# Nanobody swaps against a Vibrio DUF3846 protein

The target is a DUF3846 domain-containing protein from the Vibrio harveyi group.

Target sequence, possibly one domain of the protein: MSIVIKWELKKEDDEYVLVQSYESVAKNALTSLQKLVGGRIEVITYLDGGALLMNEEALINGSAVWAVPKGHYLDRFIPEHFVVQGHKVIAGPVLLVKDNGEDFLGFESQQKVEEYLKH

Starting nanobody, numbered sequentially along the chain: DVQLVESGGGVVQPGGSLRLSCVASGYDFNIRYMGWYRQAPGKEREKVAHILRNGDIDYADSAKGRFTISRDESKNTVYLQMNSLRPEDTAAYYCRAIVRFSVRFYWGQGTLVTVSS

Structure prediction before any mutation:
Amino acid sequence: MSIVIKWELKKEDDEYVLVQSYESVAKNALTSLQKLVGGRIEVITYLDGGALLMNEEALINGSAVWAVPKGHYLDRFIPEHFVVQGHKVIAGPVLLVKDNGEDFLGFESQQKVEEYLKH
Amino acid sequence: DVQLVESGGGVVQPGGSLRLSCVASGYDFNIRYMGWYRQAPGKEREKVAHILRNGDIDYADSAKGRFTISRDESKNTVYLQMNSLRPEDTAAYYCRAIVRFSVRFYWGQGTLVTVSS
């Protein structure tokens, strides 16, 4: 099993909050990643040894739309064409995955993905 | 399956230009996420530019303002126009792609670019 990060807007205690979670991904990652985004995957951007993914139909499937907080990891790396009125705006869940050159997959552990976030 | 064939590499002087091509072939021609990487001797392979399904473009800092990625979907071809070439651009240039419903990448065999006086 391997680990990815998921960010999504959730309703908790009658408030909407942006939640970061660590999600398990099977070795053959496609089905796991599709379940986590709620459909087929699309690449937001490529990183060094990683990528940000979303649902390719999120803008049309009723997914929640949310603004990335200033200074957040996603704010640094999501491309500028996602900017709406001064904030980067995303629909639905976003995943941080590992890119080992051959596949998109999960990181070996939660500690490994946390180390990746600092880079 | 999917095959990627790069071309357009060669020897050029500093300040010169080259245009790389990557032609994709295979079943369904459903290649979506194409990009260019390069690897200089003794260095790790690095991103140069990507073009996404919706046409959005992401360049590495070293490529911004000098390189242009483009796509001709009718020919399943992605291009890298490299202008104002510098000796540090010397590398093997690789095309990489993923098909729409996969997490598996495909790589070309590479084309060599040498920038020297």
């Amino acid at each position: 099993m391997s680990i990815v990060i998921k960010w999504e807007l959730k309703k908790e205690d009658d408030e909407y909050v942006l939640v970061q979670s660590y999600e398990s991904v099977a070795k053959n990652a496609l089905t796991s990643l599709q379940k986590l985004v709620g459909g087929r995957i699309e690449v937001i951007t490529y990183l060094d040894g990683g990528a940000l993914l979303m649902n390719e139909e999120a803008l049309i499937n009723g997914s929640a739309v949310w603004a990335v907080p200033k200074g957040h990891y996603l704010d640094r790396f999501i491309p500028e064409h996602f900017v709406v009125q001064g904030h980067k705006v995303i629909a639905g869940p976003v995943l941080l995955v590992k890119d080992n050159g051959e596949d998109f997959l999960g990181f070996e552990s939660q500690q490994k993905v946390e180390e990746y976030l600092k880079h | 399956d999917v095959q990627l064939v790069e071309s357009g590499g060669g020897v050029v002087q500093p300040g010169g230009s080259l245009r790389l091509s990557c032609v994709a072939s295979g079943y369904d021609f459903n290649i979506r996420y194409m990009g260019w990487y390069r690897q200089a001797p003794g260095k790790e392979r690095e991103k140069v530019a990507h073009i996404l399904r919706n046409g959005d473009i992401d360049y590495a800092d070293s490529a911004k303002g000098r390189f242009t990625i483009s796509r001709d979907e009718s020919k399943n071809t992605v291009y890298l126009q490299m202008n104002s070439l510098r000796p540090e651009d010397t590398a093997a240039y690789y095309c990489r792609a993923i098909v729409r419903f996969s997490v598996r990448f495909y790589w070309g065999q590479g084309t060599l670019v040498t920038v020297s006086s």

All structures and binding effects described here are inferred by computation, not measured.

## The CDR3 loop

What does R100→N do in the nanobody's CDR3?

It is predicted to impair binding relative to the parent, the best design so far, which here is the starting nanobody. The swap trades a long, positively charged side chain for a short, neutral amide. Neither design has a reliable placement on the target, so the loss cannot be traced to a contact.

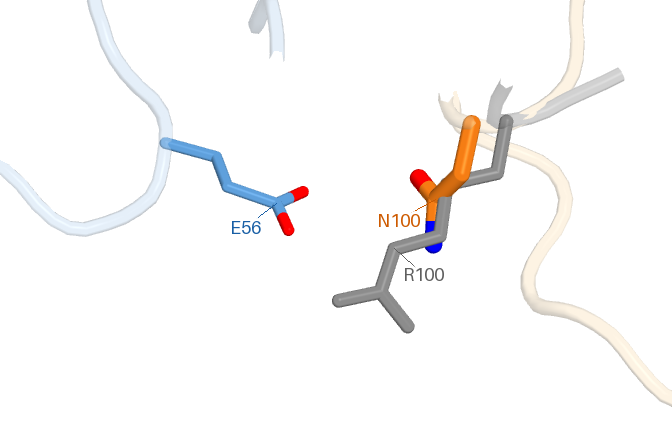
R100→N near target E56, with the old side chain gray, the new one orange and target residues blue, as in all the close-ups. Throughout, dashed lines are the polar contacts of just the one model drawn; the text counts only contacts that most of the models share.

How does the neighboring swap, F101→M, fare?

Computed binding goes down. Methionine keeps this CDR3 position hydrophobic but replaces a flat, rigid ring with a flexible chain. The binding arrangement is uncertain both before and after, and the parent stays.

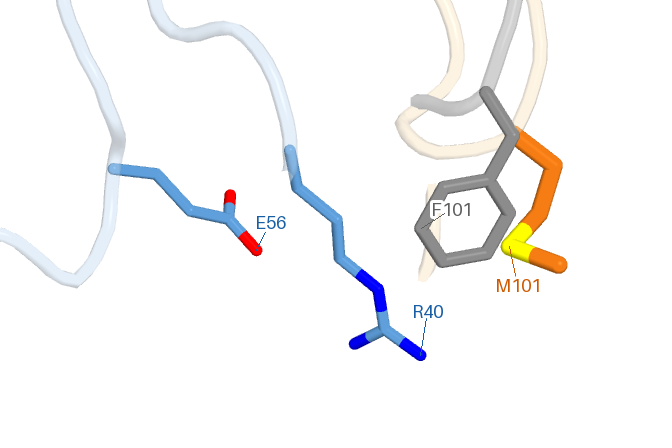
F101→M, shown with target R40 and E56.

What about F101→I?

This variant is also predicted to bind worse, again with no dependable pose. Both a flexible and a branched hydrophobic side chain fall short of phenylalanine, which hints that the ring's shape or size matters.

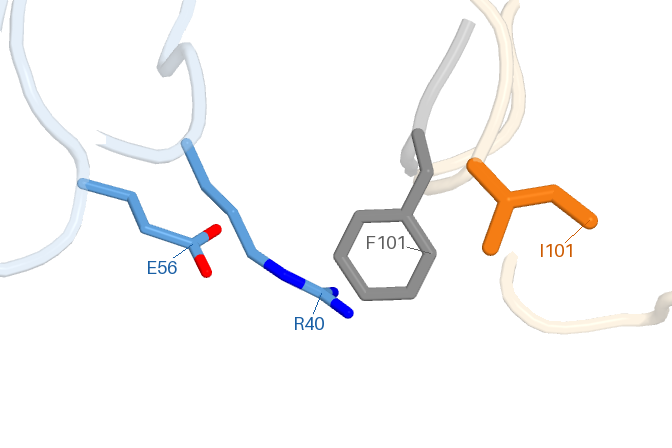
F101→I, shown with target R40 and E56.

## Positions across the three CDRs

What happens with Y33→G in CDR1?

The swap is computed to be unfavorable. Glycine removes a whole aromatic side chain and gives the backbone more freedom. Either could be costly, but neither design settles convincingly on the target, so the cause remains open.

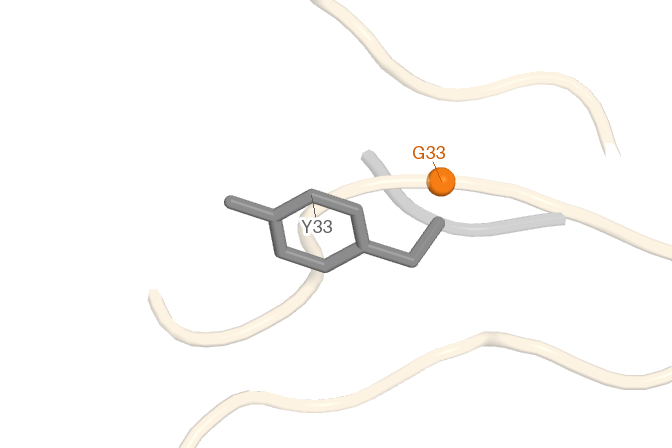
Y33→G, with the old binder laid onto the new pose and no target residue close enough to draw.

What comes of R53→Q + F105→Y?

Together they are predicted to destabilize the complex. The first removes a positive charge from CDR2, and the second adds a hydroxyl to a CDR3 ring. The pose is still unresolved, and the trial cannot show which swap is responsible.

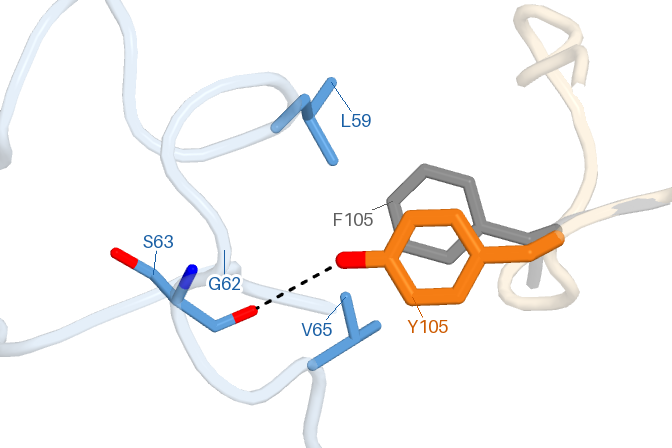
F105→Y with target L59, G62, S63 and V65, the old binder laid onto the new pose.

How does L52→V + F105→M compare with the parent?

The pair is predicted to bind worse. It shortens a hydrophobic side chain in CDR2 and removes a ring from CDR3, with no trustworthy contacts to explain the result. Both trials that replace the nanobody's F105 lose ground, but each includes a second swap, so neither isolates that position.

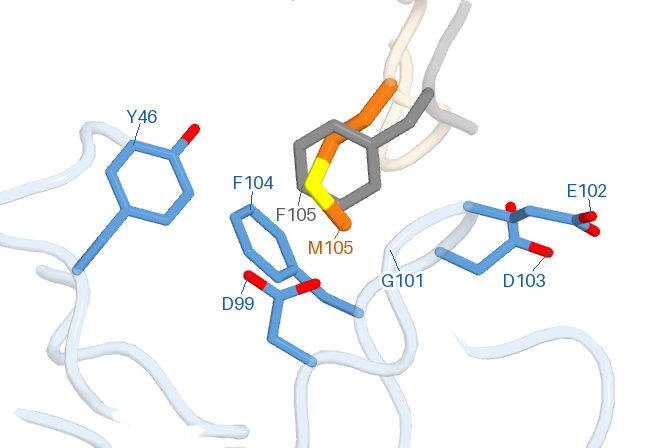
F105→M with target Y46, D99, G101, E102, D103 and F104.

What is the effect of I98→V in CDR3?

Computed binding falls. Valine keeps isoleucine's branch next to the backbone but is one carbon shorter. Reduced reach is a possible reason, though the placement of both designs is too uncertain to confirm it. The starting nanobody remains the parent.

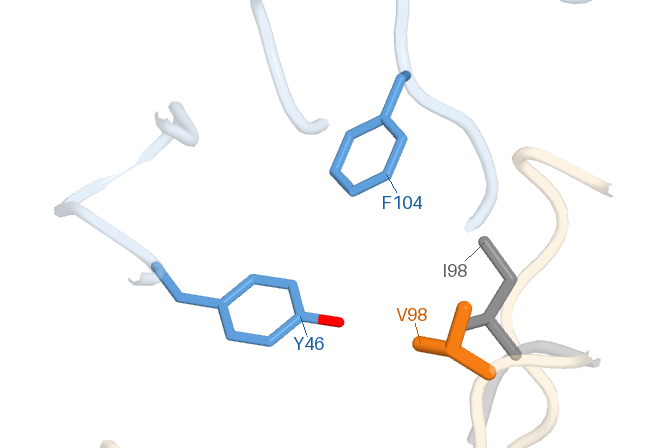
I98→V, shown with target Y46 and F104.

What does R32→L + D56→N do?

This pair is predicted to improve binding by a large margin, and the variant becomes the parent. For the first time, the nanobody has a well-defined position on the target. Its L32, in CDR1, lightly brushes the target's strand residues I41, E42 and V43, while its N56, in CDR2, just grazes target P79.

Leucine may suit the hydrophobic I41 and V43 better than a charged arginine does, and removing an aspartate may ease the approach to an acidic target. Such light contacts hardly explain so large a gain, however, and neither swap can be credited alone. Both are carried forward.

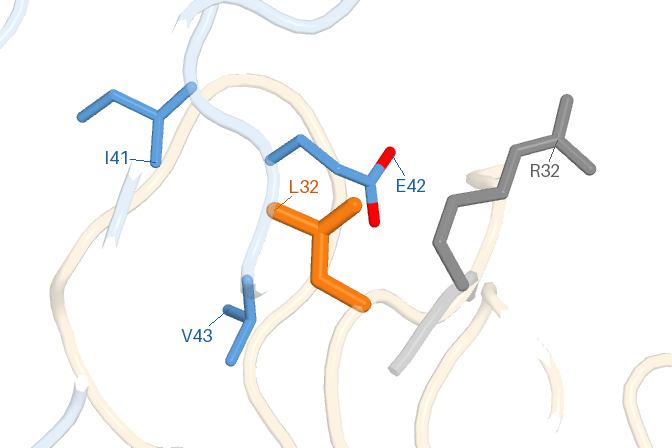
R32→L beside target I41, E42 and V43.

## Around target Y46 and F104

What follows from R96→D at the base of CDR3?

The swap is computed to be strongly unfavorable. In the parent, the nanobody's R96 forms a salt bridge with target D99 and hydrogen bonds to target Y46 and the backbone of target G101. With aspartate there, the model no longer places the nanobody reliably.

Aspartate is much shorter, cannot donate hydrogen bonds as arginine does, and would bring a negative charge toward target D99. This site appears to need a long, positively charged donor, and R96 is kept.

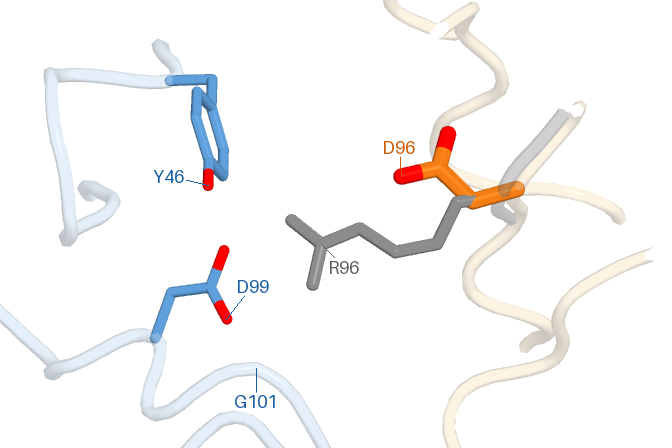
R96→D with target Y46, D99 and G101, the variant laid onto the earlier design's pose.

How does V103→G play out?

Computed binding drops sharply. The parent's V103, in CDR3, rests against the target's helix residues A29 and L30 and its loop residue F104. It also makes a backbone-to-backbone hydrogen bond with that phenylalanine. The glycine variant has no dependable pose.

Glycine could in principle make the same backbone bond, but it has no side chain to cover the hydrophobic patch. Valine probably both supplies that cover and helps hold the loop in an extended shape.

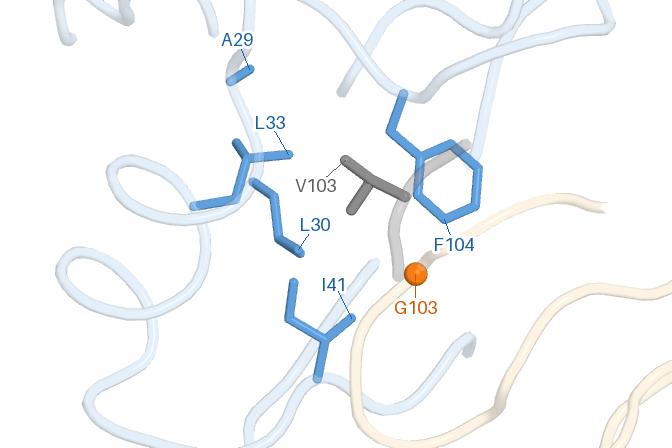
V103→G among target A29, L30, L33, I41 and F104.

What does H50→R do in CDR2?

It is predicted to destabilize the complex severely. The parent's H50 lies against target Y46, and with arginine the binding arrangement becomes uncertain. A long, charged side chain may be hard to fit where a compact ring sits. Although the target is acidic overall, added positive charge evidently does not help everywhere.

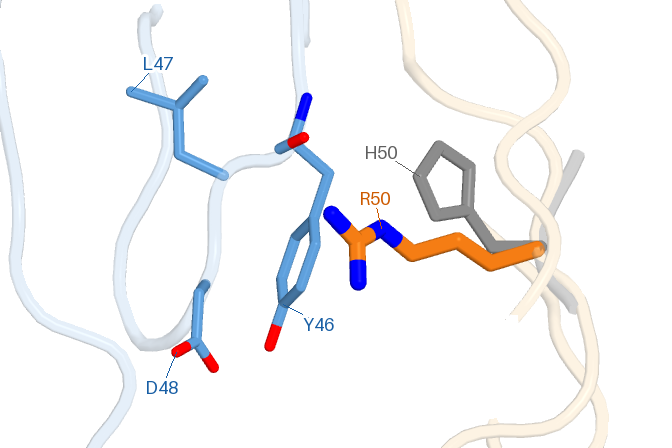
H50→R with target Y46, L47 and D48, the variant laid onto the earlier design's pose.

Back in CDR3, what is the result of I98→L?

The variant is predicted to bind better and takes over as the parent. Isoleucine and leucine both pack against target F104, and the only other difference in contacts is that the nanobody's V103 no longer packs against target A29.

The contacts therefore do not account for the gain. Leucine has the same size as isoleucine but branches farther from the backbone, which may fit the target's ring better. That reading agrees with the earlier loss from the shorter valine, although that trial used a different parent.

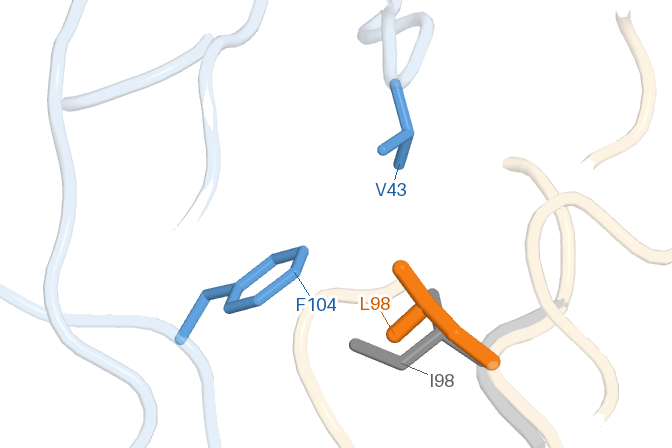
I98→L beside target V43 and F104.

What about Y33→F in CDR1?

The swap is predicted to impair binding. Both rings lie against target Y46, so the main contact survives and only the hydroxyl is removed. That group has no identified hydrogen bond to the target, though it might help through water or within the nanobody. Tyrosine has now done better than both glycine and phenylalanine, and it stays.

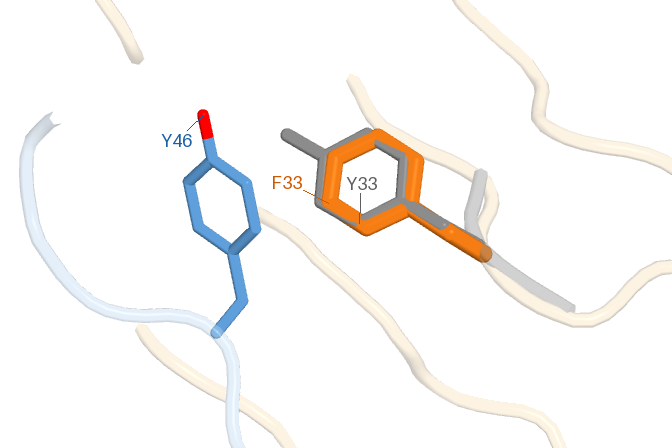
Y33→F next to target Y46.

## The CDR1 and CDR2 loops

How does F29→V affect the complex?

Computed binding goes down. Neither side chain at this CDR1 position makes steady contact with the target. Elsewhere, the nanobody's R100 comes to rest against target R40, bringing like charges together.

A phenylalanine at this point in CDR1 often tucks into the nanobody and supports the loop. The smaller valine may disturb that support, so the effect is probably indirect. The parent keeps F29.

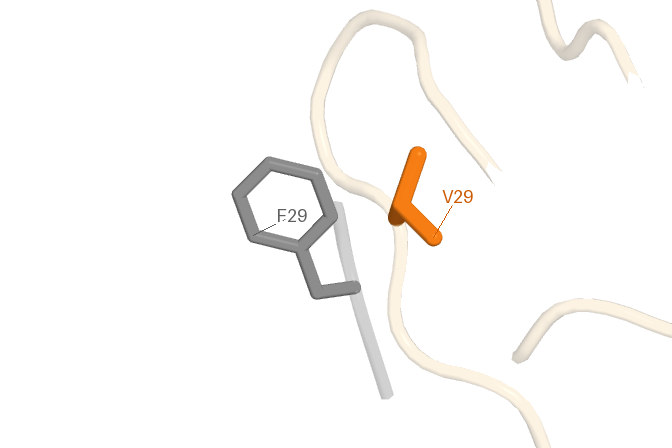
F29→V, with no target residue close enough to draw.

What happens with N54→P in CDR2?

This variant is predicted to bind far worse. The parent's N54 hydrogen bonds to the backbone of target I44, whereas proline has no steady contact with the target. The neighboring R53 on the nanobody also loses its salt bridges to target E42 and E56.

CDR3 contacts change too. The nanobody's R100 is no longer close to target R40 and instead packs against target E42, forming a salt bridge, while its F101 settles against target E56. These new contacts do not make up for the loss. Proline cannot donate a hydrogen bond and restricts the backbone, so it probably disrupts the way the CDR2 turn meets the target's strand.

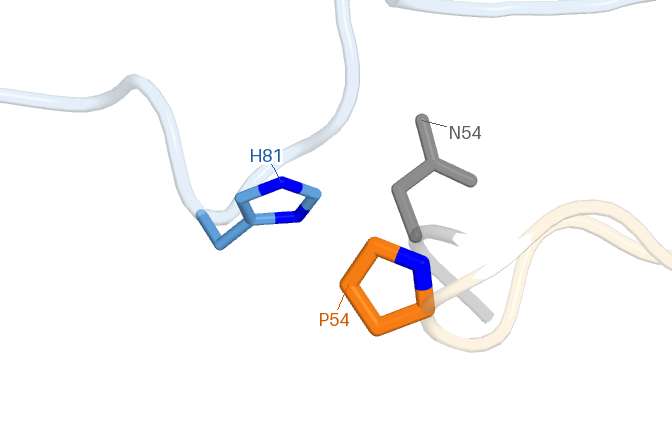
N54→P with target H81, the old binder laid onto the new pose.

What comes of N30→S in CDR1?

It is computed to be favorable, and the variant becomes the parent. Neither asparagine nor serine touches the target steadily, so the contacts offer no explanation. The smaller polar side chain may suit the shape of CDR1, which also presents the nanobody's L32 and Y33 to the target.

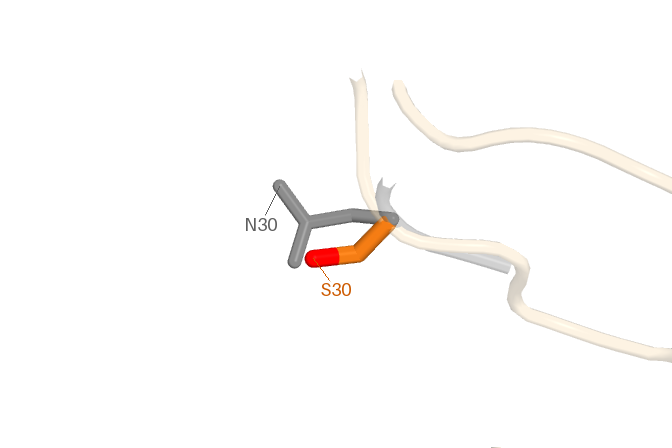
N30→S, with no target residue near enough to be shown.

How does H50→Y fare in CDR2?

It is predicted to bind worse, and the parent stays. Like histidine, tyrosine packs against target Y46, and it adds a hydrogen bond to that residue's backbone. The nanobody's N54 also gains a hydrogen bond to the backbone of target V43.

Extra hydrogen bonds thus do not guarantee better predicted binding, and the contacts alone do not explain this loss. Arginine and tyrosine are both larger than histidine and both do worse, which suggests limited room beside target Y46.

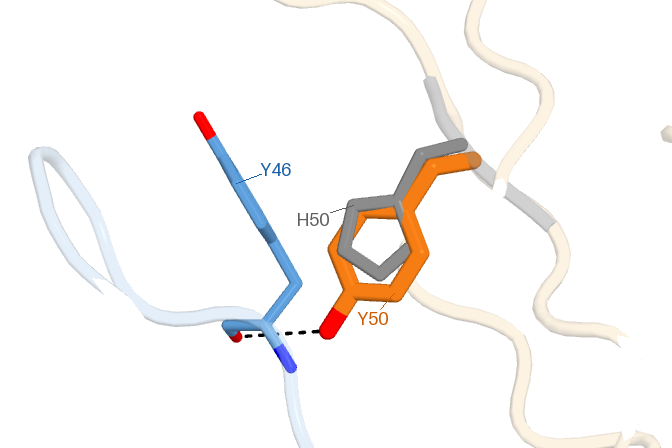
H50→Y next to target Y46.

## The interface as a whole

The best design overall carries N30→S + R32→L + D56→N + I98→L. It is predicted to bind far better than the starting nanobody, and its interface is modelled with confidence.

Its sequence is: DVQLVESGGGVVQPGGSLRLSCVASGYDFSILYMGWYRQAPGKEREKVAHILRNGNIDYADSAKGRFTISRDESKNTVYLQMNSLRPEDTAAYYCRALVRFSVRFYWGQGTLVTVSS

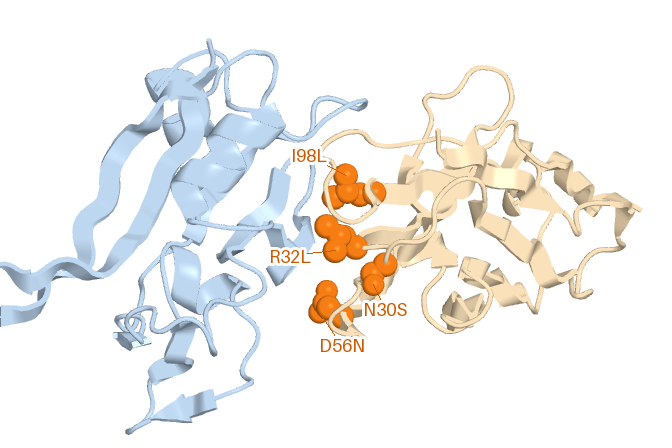
The whole final complex, with the target pale blue, the nanobody pale orange and the side chains that differ from the start as orange spheres.

The predictions favor hydrophobic cover for two parts of this target. The nanobody's L32 and L52 meet target V43, with L52 also reaching target T45. Around target F104, the nanobody supplies L98, V103 and F105, and V103 also touches target L30. The backbones of V103 and F105 hydrogen bond to those of target F104 and E102, respectively. Beside target Y46, the favored residues are a tyrosine at nanobody position 33 and a compact histidine at 50.

Positive charge is favored where it has a specific partner. The nanobody's R96 pairs with target D99, its R53 with target E42 and E56, its R100 with target E56, and its R104 with target D103. Of these, R96 has the clearest support from a single swap, while R104 is untested. The nanobody's N54 supplies a hydrogen bond to the backbone of target I44, and its F101 ring rests on target R40.

The predictions most strongly disfavor aspartate at nanobody position 96, glycine at 103, arginine at 50 and proline at 54. Even away from the target, they favor keeping the large F29 ring and placing a small serine at position 30.